# Reading the interface between a minibinder and Rex

A tryptophan on a helix, with lysines and arginines nearby, is the most distinctive residue of this site on Rex, the redox-sensing transcriptional repressor from Moorella. Its partner here is a helical minibinder of 94 residues.

Target sequence: MRWATIPFRIKIPRSTIERLPLYYRCLNLIEDHGVEEINSQVLGVRVGVDPSVIRKDLAWFGELGKRGVGYNVTYLKEAIGRILGLDKEWPMILVGAGKLGSALAEHNRKYGQHFHIVGVFDRDPEKVSRLVGGQQVSPMQAMPGVIKEHDVKLAILAVPAEEAQRVALEMVKCGIRGILSYAPITLSVPEGVMVYNADYNLDLQRLAYYISNDDKLIGDKG

Starting binder sequence: GEEEKERRKEEIIETMFFEMNYLVTENMNLTDQQEDNLADDALDIYFDDSLTPDQKFERIYQEFRSFIEENADNPEELLAELDRIRKKYKKLMQ

In silico complex, binder last:
């Protein structure tokens, strides 16, 4: 790769980084079907991104291909995977062993790939010791030890809204730096901690707006 | 051949772009939107098939120069570094 030999660090724009998982998923699928090359037009259709945006994003990986010439699928997938840290395993914890947390843990057990839950925690003593996703649910006080033992930086937060902020701060104090939150609130976290919200109601509200405003007779009466 | 010579110039221009972008993003307190817009504008020039490599080189440099002049609190030091980068890669273009 050309970028491995340059004398300065490549800083990929945040918006490009945000799109990389979409490209990675598509390239994996295409590779599994034996496709060796793909162009920006085809990739764009598959991931819903304008081809010009894809070409700019992929320029950061030294892919200078001529217009209309494809990208090597395996090479590009592996380059993106390294940037995303998918060349290593990511131990995680899950806090909140209710219905949603349990479903997430079971899904992770079967399909987690690079992300592996090593501890499940809940403050409800009735849930402690149950098996969730192949993990025995532990009380909250066991969390710091598990985080330290496995050097955990990544967590899933699936507790009720009224507990989420407090639990998030406890996680951060223990060394968690990335939180995937299913709690329906905006978390306040220190600088250097990343939070992604997986509240599907927000996406439903966006869809409701577009469905409600998809009337061809917008002028009503015009 | 001529194709190889043109490809080498395009690689030089691409590397210059990344070094200039690194200079700006590491030394100016930019929003994500400012970083995206600057990169997009410069890469639009890079991918403009109507421009010769020498034109792409100069236009990309001017894009970063203008951005620094318009947005930096203390542009003199950054412009000096930008010009050092430009001179380095201009030698490689020859």
């Amino acid at each position: 790769m050309r970028w491995a030999t340059i004398p300065f660090r490549i800083k990929i724009p945040r918006s490009t980084i945000e799109r990389l998982p979409l490209y990675y998923r598509c390239l994996n699928l295409i590779e599994d079907h034996g496709v060796e090359e793909i162009n920006s037009q085809v990739l764009g259709v598959r991931v819903g991104v304008d081809p010009s945006v894809i070409r700019k994003d992929l320029a950061w990986f030294g892919e200078l291909g001529k217009r209309g010439v494809g990208y090597n699928v395996t090479y590009l997938k592996e380059a993106i995977g390294r940037i995303l840290g998918l060349d290593k395993e990511w131990p995680m914890i899950l806090v909140g062993a209710g219905k949603l947390g349990s479903a997430l843990a079971e899904h992770n057990r079967k399909y987690g790939q690079h992300f592996h839950i090593v501890g499940v925690f809940d403050r409800d003593p009735e849930k402690v010791s149950r098996l969730v996703g192949g993990q025995q649910v532990s009380p909250m006080q066991a969390m710091p030890g598990v985080i330290k033992e496995h050097d955990v930086k990544l967590a899933i937060l699936a507790v009720p809204a009224e507990e989420a902020q407090r639990v998030a701060l406890e996680m951060v104090k223990c060394g968690i730096r990335g939180i995937l939150s299913y709690a329906p609130i905006t978390l306040s976290v220190p600088e250097g901690v990343m939070v992604y919200n997986a509240d599907y109601n927000l996406d439903l509200q966006r869809l409701a707006y577009y469905i409600s405003n998809d009337d061809k007779l917008i002028g009503d009466k015009g | 051949g001529e194709e190889e010579k043109e490809r080498r110039k395009e690689e030089i221009i691409e590397t210059m772009f990344f070094e200039m972008n690194y200079l700006v993003t590491e030394n100016m307190n930019l929003t994500d939107q400012q970083e995206d817009n600057l990169a997009d504008d410069a890469l639009d020039i890079y991918f403009d098939d109507s421009l010769t490599p020498d034109q792409k080189f100069e236009r990309i440099y001017q894009e970063f120069r203008s951005f620094i002049e318009e947005n930096a609190d203390n542009p003199e030091e950054l412009l000096a570094e930008l010009d050092r980068i430009r001179k380095k890669y201009k030698k490689l273009m020859q």

All structures and changes in binding are computed, not measured. Each step mutates the running best, initially the starting binder, and is compared with it.

## Step 1: D to M at position 36

What would you expect if D to M at position 36 were applied to the binder?

Result: Expect much weaker binding. D36, on the binder's second helix, hydrogen-bonds to target S15, and the methionine variant cannot be placed reliably on Rex. A long, nonpolar side chain probably suits this polar spot poorly. D36 stays.

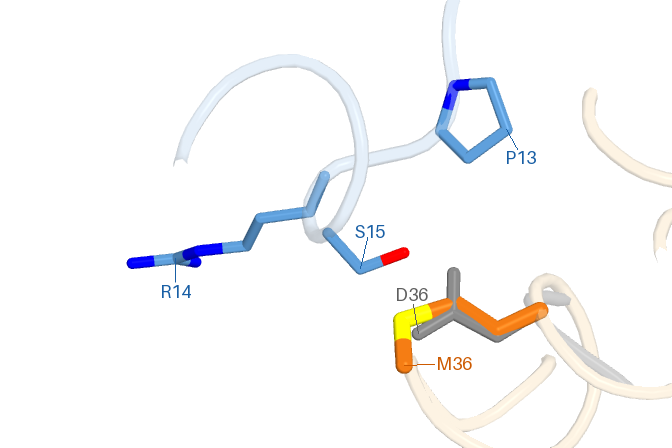
D to M at position 36, overlaid on the earlier pose, with the old side chain gray, the new one orange and target P13, R14 and S15 blue. These views use one predicted model apiece and draw its polar contacts as dashes; a bond that most other predictions lack is treated as absent in the text.

## Step 2: E to D at position 3

Would you expect E to D at position 3 to loosen the binder's hold?

Result: No, the predicted hold is about the same. Neither acid makes lasting contact with Rex from this spot early in the first helix, so the shortening probably matters little. E3 stays.

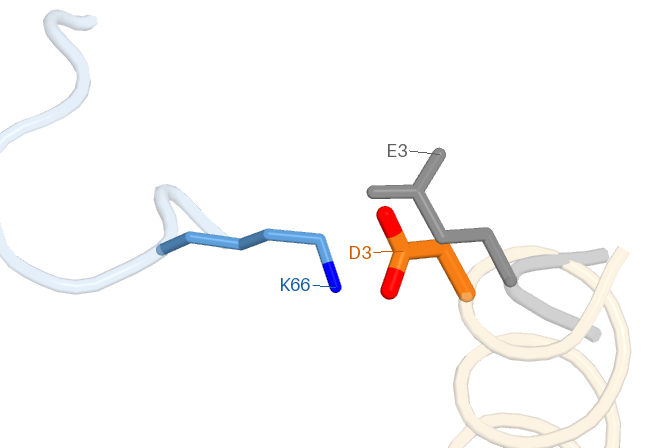
E to D at position 3, shown with target K66.

## Step 3: L to E at position 43

Does L to E at position 43 cost us anything in predicted binding?

Result: Yes, the predicted loss is large. L43, on the second helix, rests against target K56, and with glutamate no dependable binding arrangement emerges. An acid might seem a natural partner for lysine, but lysine also has a long hydrocarbon stem, which leucine probably covers better. L43 stays.

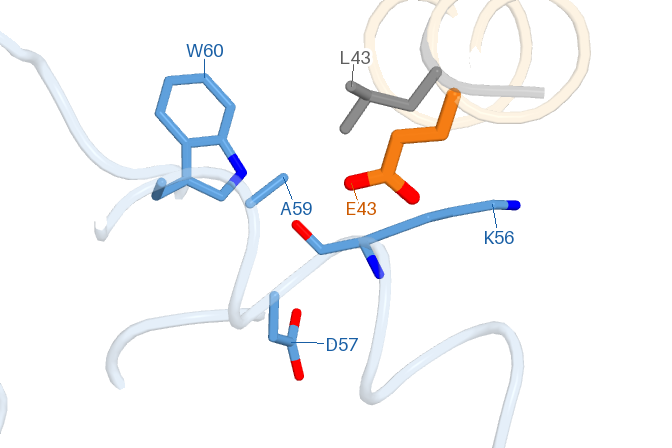
L to E at position 43, overlaid on the earlier pose with target K56, D57, A59 and W60.

## Step 4: F to V at position 18 and D to T at position 36

Do F to V at position 18 and D to T at position 36 give better predicted affinity than the running best has?

Result: No, predicted affinity is poorer. F18, on the first helix, nestles among target W3, F8, I10 and W60, while binder D36 bonds to target S15. The variant's placement is uncertain. Valine may underfill the hydrophobic patch and threonine may be a poor substitute for aspartate, but their effects cannot be separated. Neither is kept.

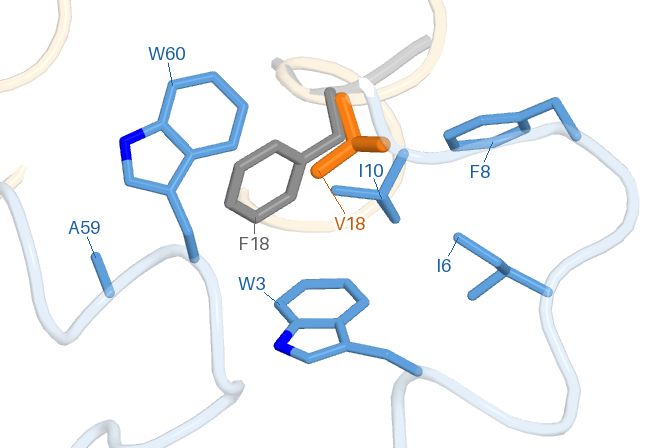
F to V at position 18, overlaid on the earlier pose with target W3, I6, F8, I10, A59 and W60.

## Step 5: E to A at position 3 and F to A at position 18

What would you expect from E to A at position 3 together with F to A at position 18?

Result: Expect much weaker binding. No convincing complex is modelled. Binder E3 has no steady contact to lose, whereas removing the F18 ring takes away the partner of target W3, F8, I10 and W60. That makes position 18 the likelier cause, though this step does not isolate it. Both mutations are dropped.

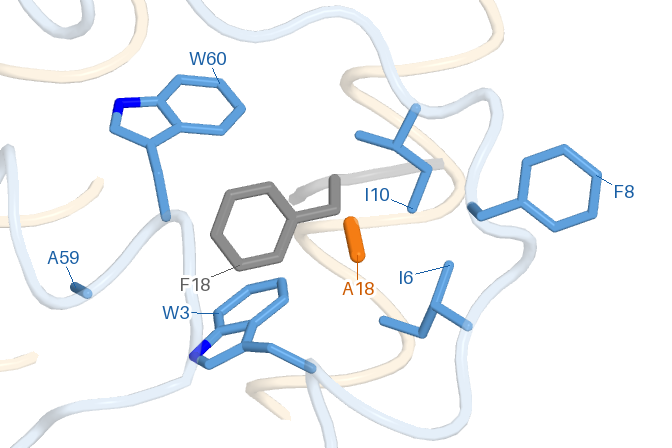
F to A at position 18, shown with target W3, I6, F8, I10, A59 and W60.

## Step 6: D to Y at position 32

Would you expect D to Y at position 32 to loosen the hold on Rex?

Result: No, the modelled hold is roughly unchanged. D32, on the second helix, lies against target R14 and forms a salt bridge with it. Tyrosine keeps the contact without the charge pairing, and binder T15 loses touch with target F8. An aromatic ring beside arginine may make up for the missing bridge. D32 stays.

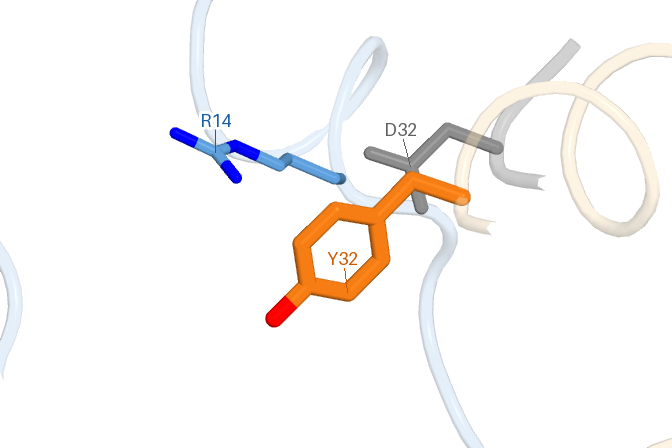
D to Y at position 32, shown with target R14.

## Step 7: E to Y at position 3

Does E to Y at position 3 cost any predicted binding?

Result: No, binding is predicted to hold. Tyrosine, like glutamate, finds no stable partner on Rex, which suggests that size and charge matter little here. The running best is unchanged.

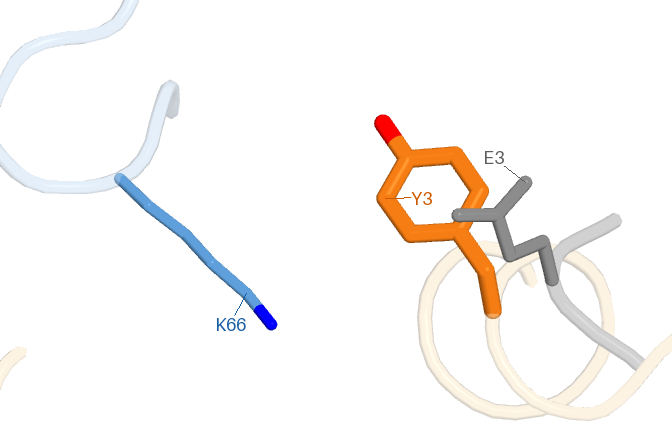
E to Y at position 3, shown with target K66.

## Step 8: F to R at position 17

Does F to R at position 17 give better predicted affinity than the running best has?

Result: No, predicted affinity is far poorer. F17, on the first helix, leans on target W60, and the arginine variant has no well-defined position on Rex. Arginine can stack on tryptophan, but here the cost of burying its charge probably outweighs that benefit. F17 stays.

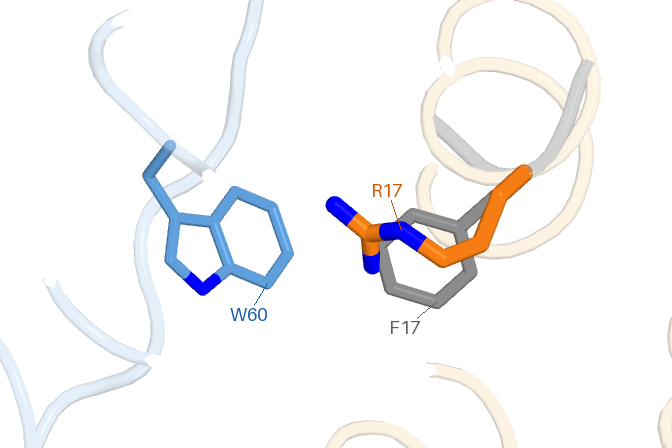
F to R at position 17, overlaid on the earlier pose with target W60.

## Step 9: E to V at position 11

What would you expect if the binder carried E to V at position 11?

Result: Expect stronger binding, probably. E11, on the first helix, touches target R2 and L64, while valine makes no consistent contact, so the contacts do not explain the gain. Removing a charge near a hydrophobic surface may help. V11 joins the running best.

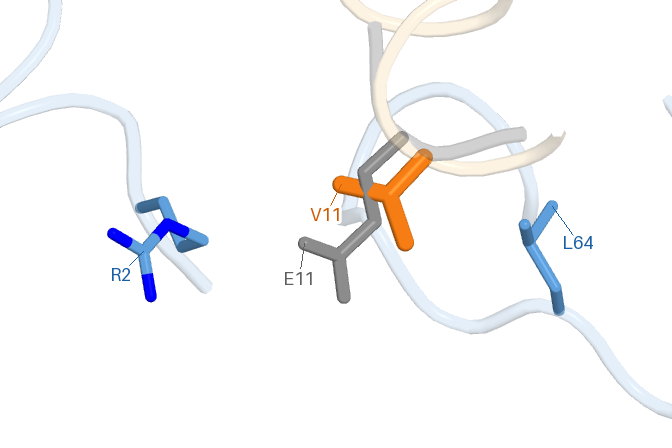
E to V at position 11, shown with target R2 and L64.

## Step 10: F to Q at position 47

Would you expect F to Q at position 47 to loosen the binder's hold?

Result: Yes, the predicted hold loosens greatly. F47, on the second helix, lies across target R55, K56 and A59, and with glutamine the complex becomes uncertain. The alanine and the stems of the basic residues probably form a nonpolar shelf that suits a ring better than an amide. F47 stays.

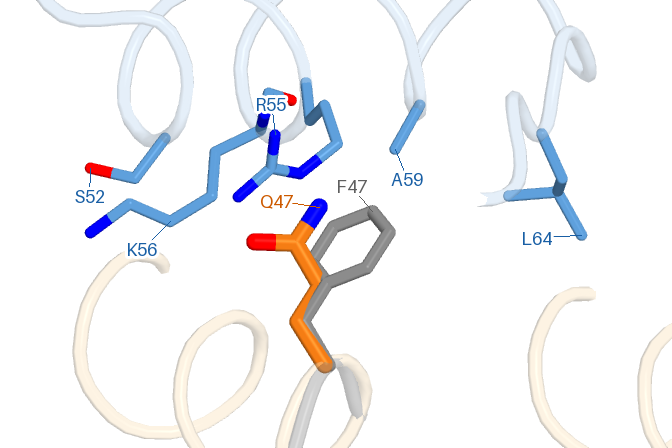
F to Q at position 47, overlaid on the earlier pose with target S52, R55, K56, A59 and L64.

## Step 11: E to L at position 14

Does E to L at position 14 cost us anything in predicted binding?

Result: No, it brings a large predicted gain. In the running best, E14 on the first helix touches target L64. Leucine keeps that contact and also reaches target A59, plausibly matching these nonpolar neighbours better than an acid does.

Elsewhere, binder E6 and E10 gain salt bridges to target R67. Binder D32 no longer presses against target R14, and binder D36 loses its hydrogen bond to target S15, so that bond alone may not explain step 1. L14 is carried forward.

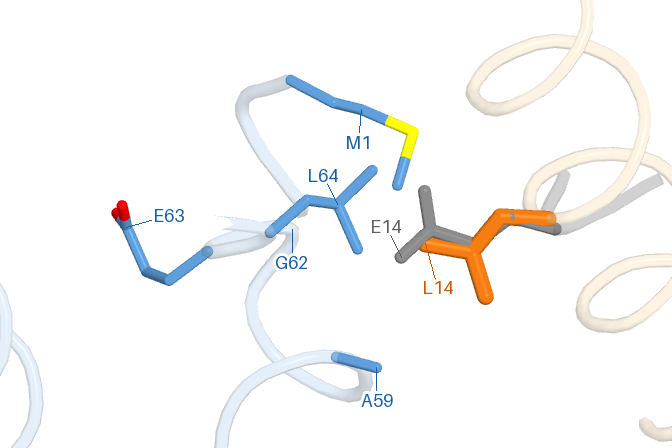
E to L at position 14, shown with target M1, A59, G62, E63 and L64.

## Step 12: T to E at position 15

Does T to E at position 15 improve on the predicted affinity of the running best?

Result: No, predicted affinity is about equal. T15, on the first helix, only grazes target M1 and F8. Glutamate meets target R2 and W3 and forms a salt bridge with that arginine, while binder V11 loses a contact it has by now made with target M1. An exposed salt bridge may add little because water competes for both charges. T15 stays.

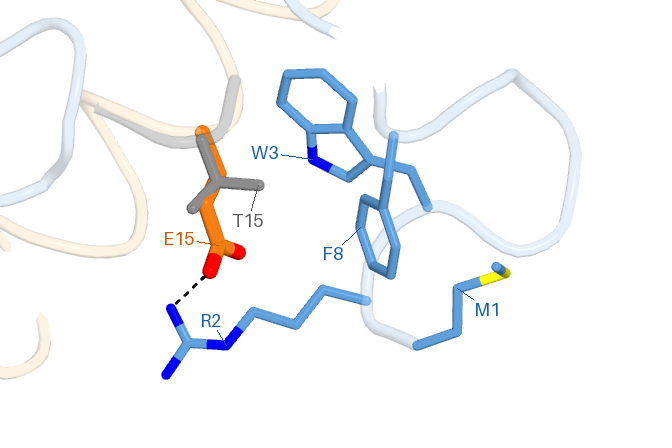
T to E at position 15, shown with target M1, R2, W3 and F8.

## Step 13: E to R at position 10 and T to E at position 15

What would you expect from combining E to R at position 10 with T to E at position 15?

Result: Expect stronger binding, probably. On the first helix, E10 pairs with target R67, whereas R10 forms a salt bridge with target E63. Position 15 goes from brushing target M1 and F8 to having no regular partner.

The binder also shifts on Rex. Its V11 trades target M1 for E63, its L14 trades target L64 for G62, its Y22 gains target I10, and its E6 loses the bridge to target R67. Since E15 alone changes little in step 12, R10 probably drives the gain, though the two may cooperate. Both are carried forward.

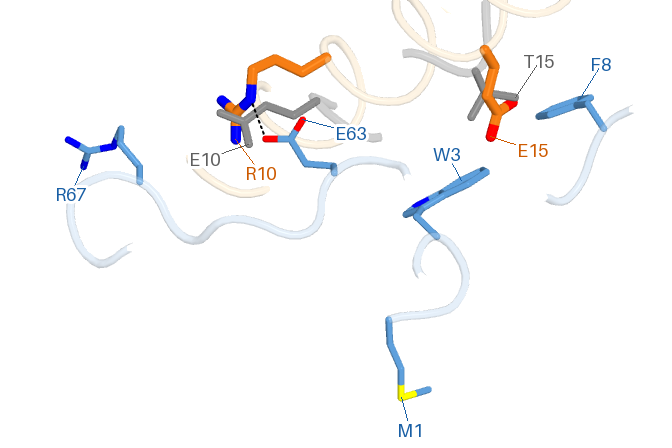
E to R at position 10 and T to E at position 15, shown with target M1, W3, F8, E63 and R67.

## Step 14: F to W at position 18

Would you expect F to W at position 18 to loosen the hold on the target?

Result: No, the computed hold is about the same. Binder F18 now sits against target I10, A59 and W60. Tryptophan spreads over target F8, I10, W60, F61 and G62 and hydrogen-bonds to the backbone of A59. The patch seems to accept a larger ring, but phenylalanine may already fill it well enough. F18 stays.

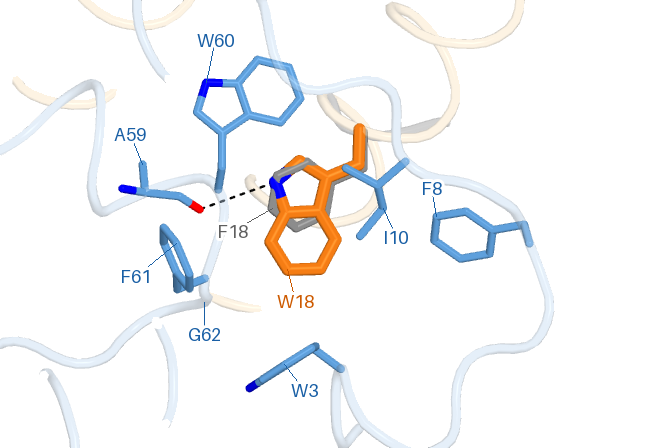
F to W at position 18, shown with target W3, F8, I10, A59, W60, F61 and G62.

## Step 15: E to D at position 15 and F to V at position 64

Do E to D at position 15 and F to V at position 64 cost any predicted binding?

Result: No, binding is predicted to hold. Binder E15 has no steady partner, and aspartate merely skims target I6 and F8. Position 64, on the binder's third helix, makes no lasting contact with Rex as either residue. Binder L43 gains a contact with target W60, without evident benefit. Neither mutation is kept.

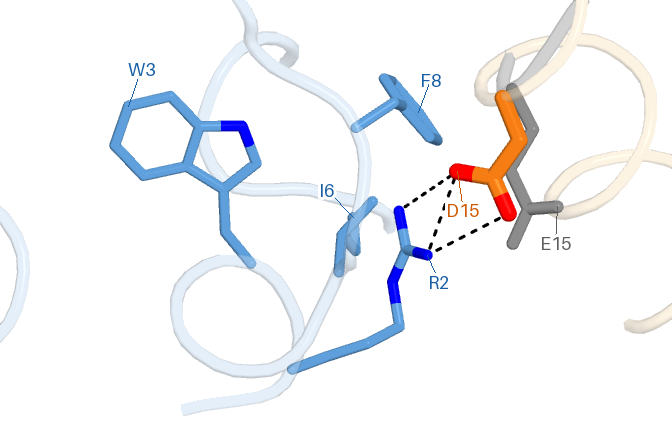
E to D at position 15, shown with target R2, W3, I6 and F8.

## Step 16: T to F at position 25

Does T to F at position 25 give better predicted affinity than the running best has?

Result: No, predicted affinity is poorer. T25, on the first helix, scarcely reaches target K11, while phenylalanine presses against it. The added contact does not explain the loss, though a bulky ring might crowd a lysine that also pairs with binder E35. T25 stays.

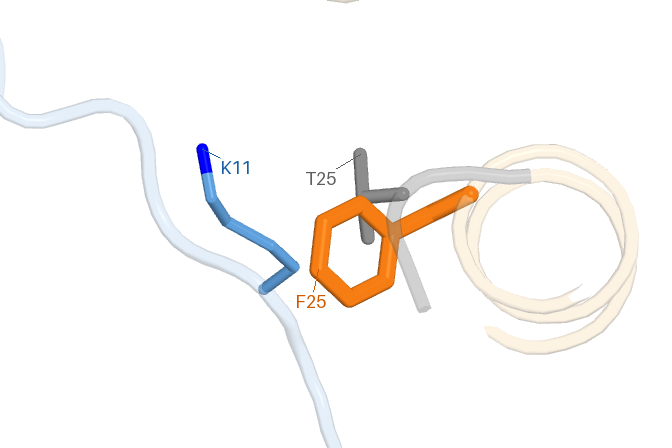
T to F at position 25, shown with target K11.

## Step 17: F to N at position 47

What would you expect if F to N at position 47 were applied?

Result: Expect much weaker binding. Without the ring covering target R55, K56 and A59, the binder again has no reliable placement. Asparagine fares like glutamine, supporting the inference that this surface prefers a large nonpolar partner. F47 stays.

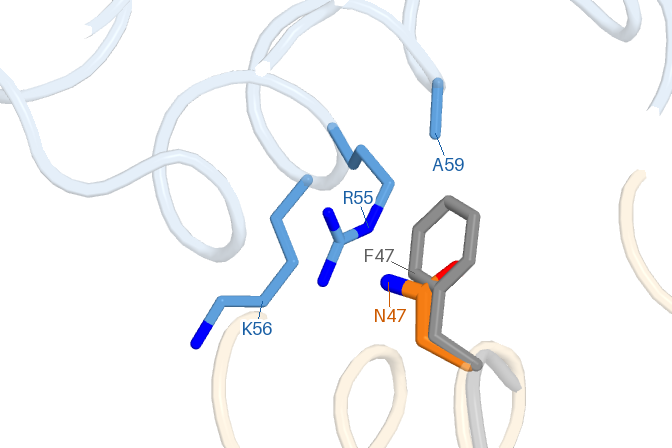
F to N at position 47, overlaid on the earlier pose with target R55, K56 and A59.

## The best design overall

The design from step 13 ranks highest and is predicted to bind far better than the start. It carries E to R at position 10, E to V at position 11, E to L at position 14 and T to E at position 15.

Final binder sequence: GEEEKERRKRVIILEMFFEMNYLVTENMNLTDQQEDNLADDALDIYFDDSLTPDQKFERIYQEFRSFIEENADNPEELLAELDRIRKKYKKLMQ

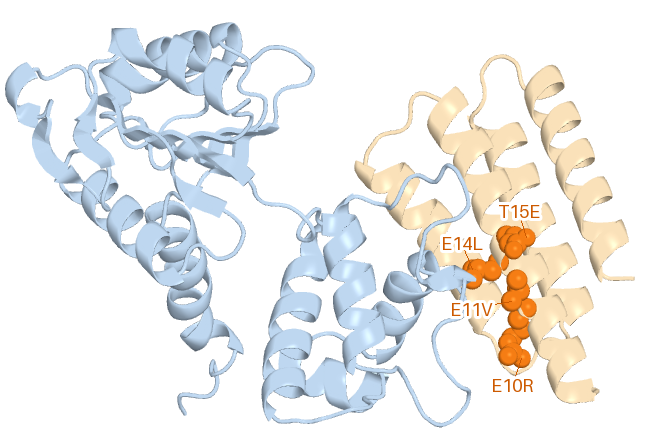
The whole final complex, with the target pale blue, the binder pale orange and the side chains that differ from the start as orange spheres.

## What Rex wants from a binder

The predictions favor a hydrophobic centre built around target W60 and its helix. On the binder's first helix, that means phenylalanine at 17 against target W60, a large aromatic at 18 reaching target I10, A59 and W60, and leucine at 14 beside target A59 and G62. Valine is preferred to glutamate at 11. On the second helix, L43 and F47 supply nonpolar cover for target K56 and its neighbours.

Around this centre, the predictions favor polar partners. Binder R10 and Y46 engage target E63, binder D40 and D44 pair with target K56, and binder D32, E35 and D36 meet target R14, K11 and S15 respectively. Of these, only 10, 32 and 36 are varied: arginine is favored at 10 alongside E15, tyrosine is tolerated at 32, and aspartate is best retained at 36. Binder positions 3 and 15 appear permissive.

The predictions argue against charge at binder positions 17 and 43, amides at 47, methionine at 36, phenylalanine at 25 and, probably, small side chains at 18. They favor matching each side chain to its surroundings over simply adding contacts.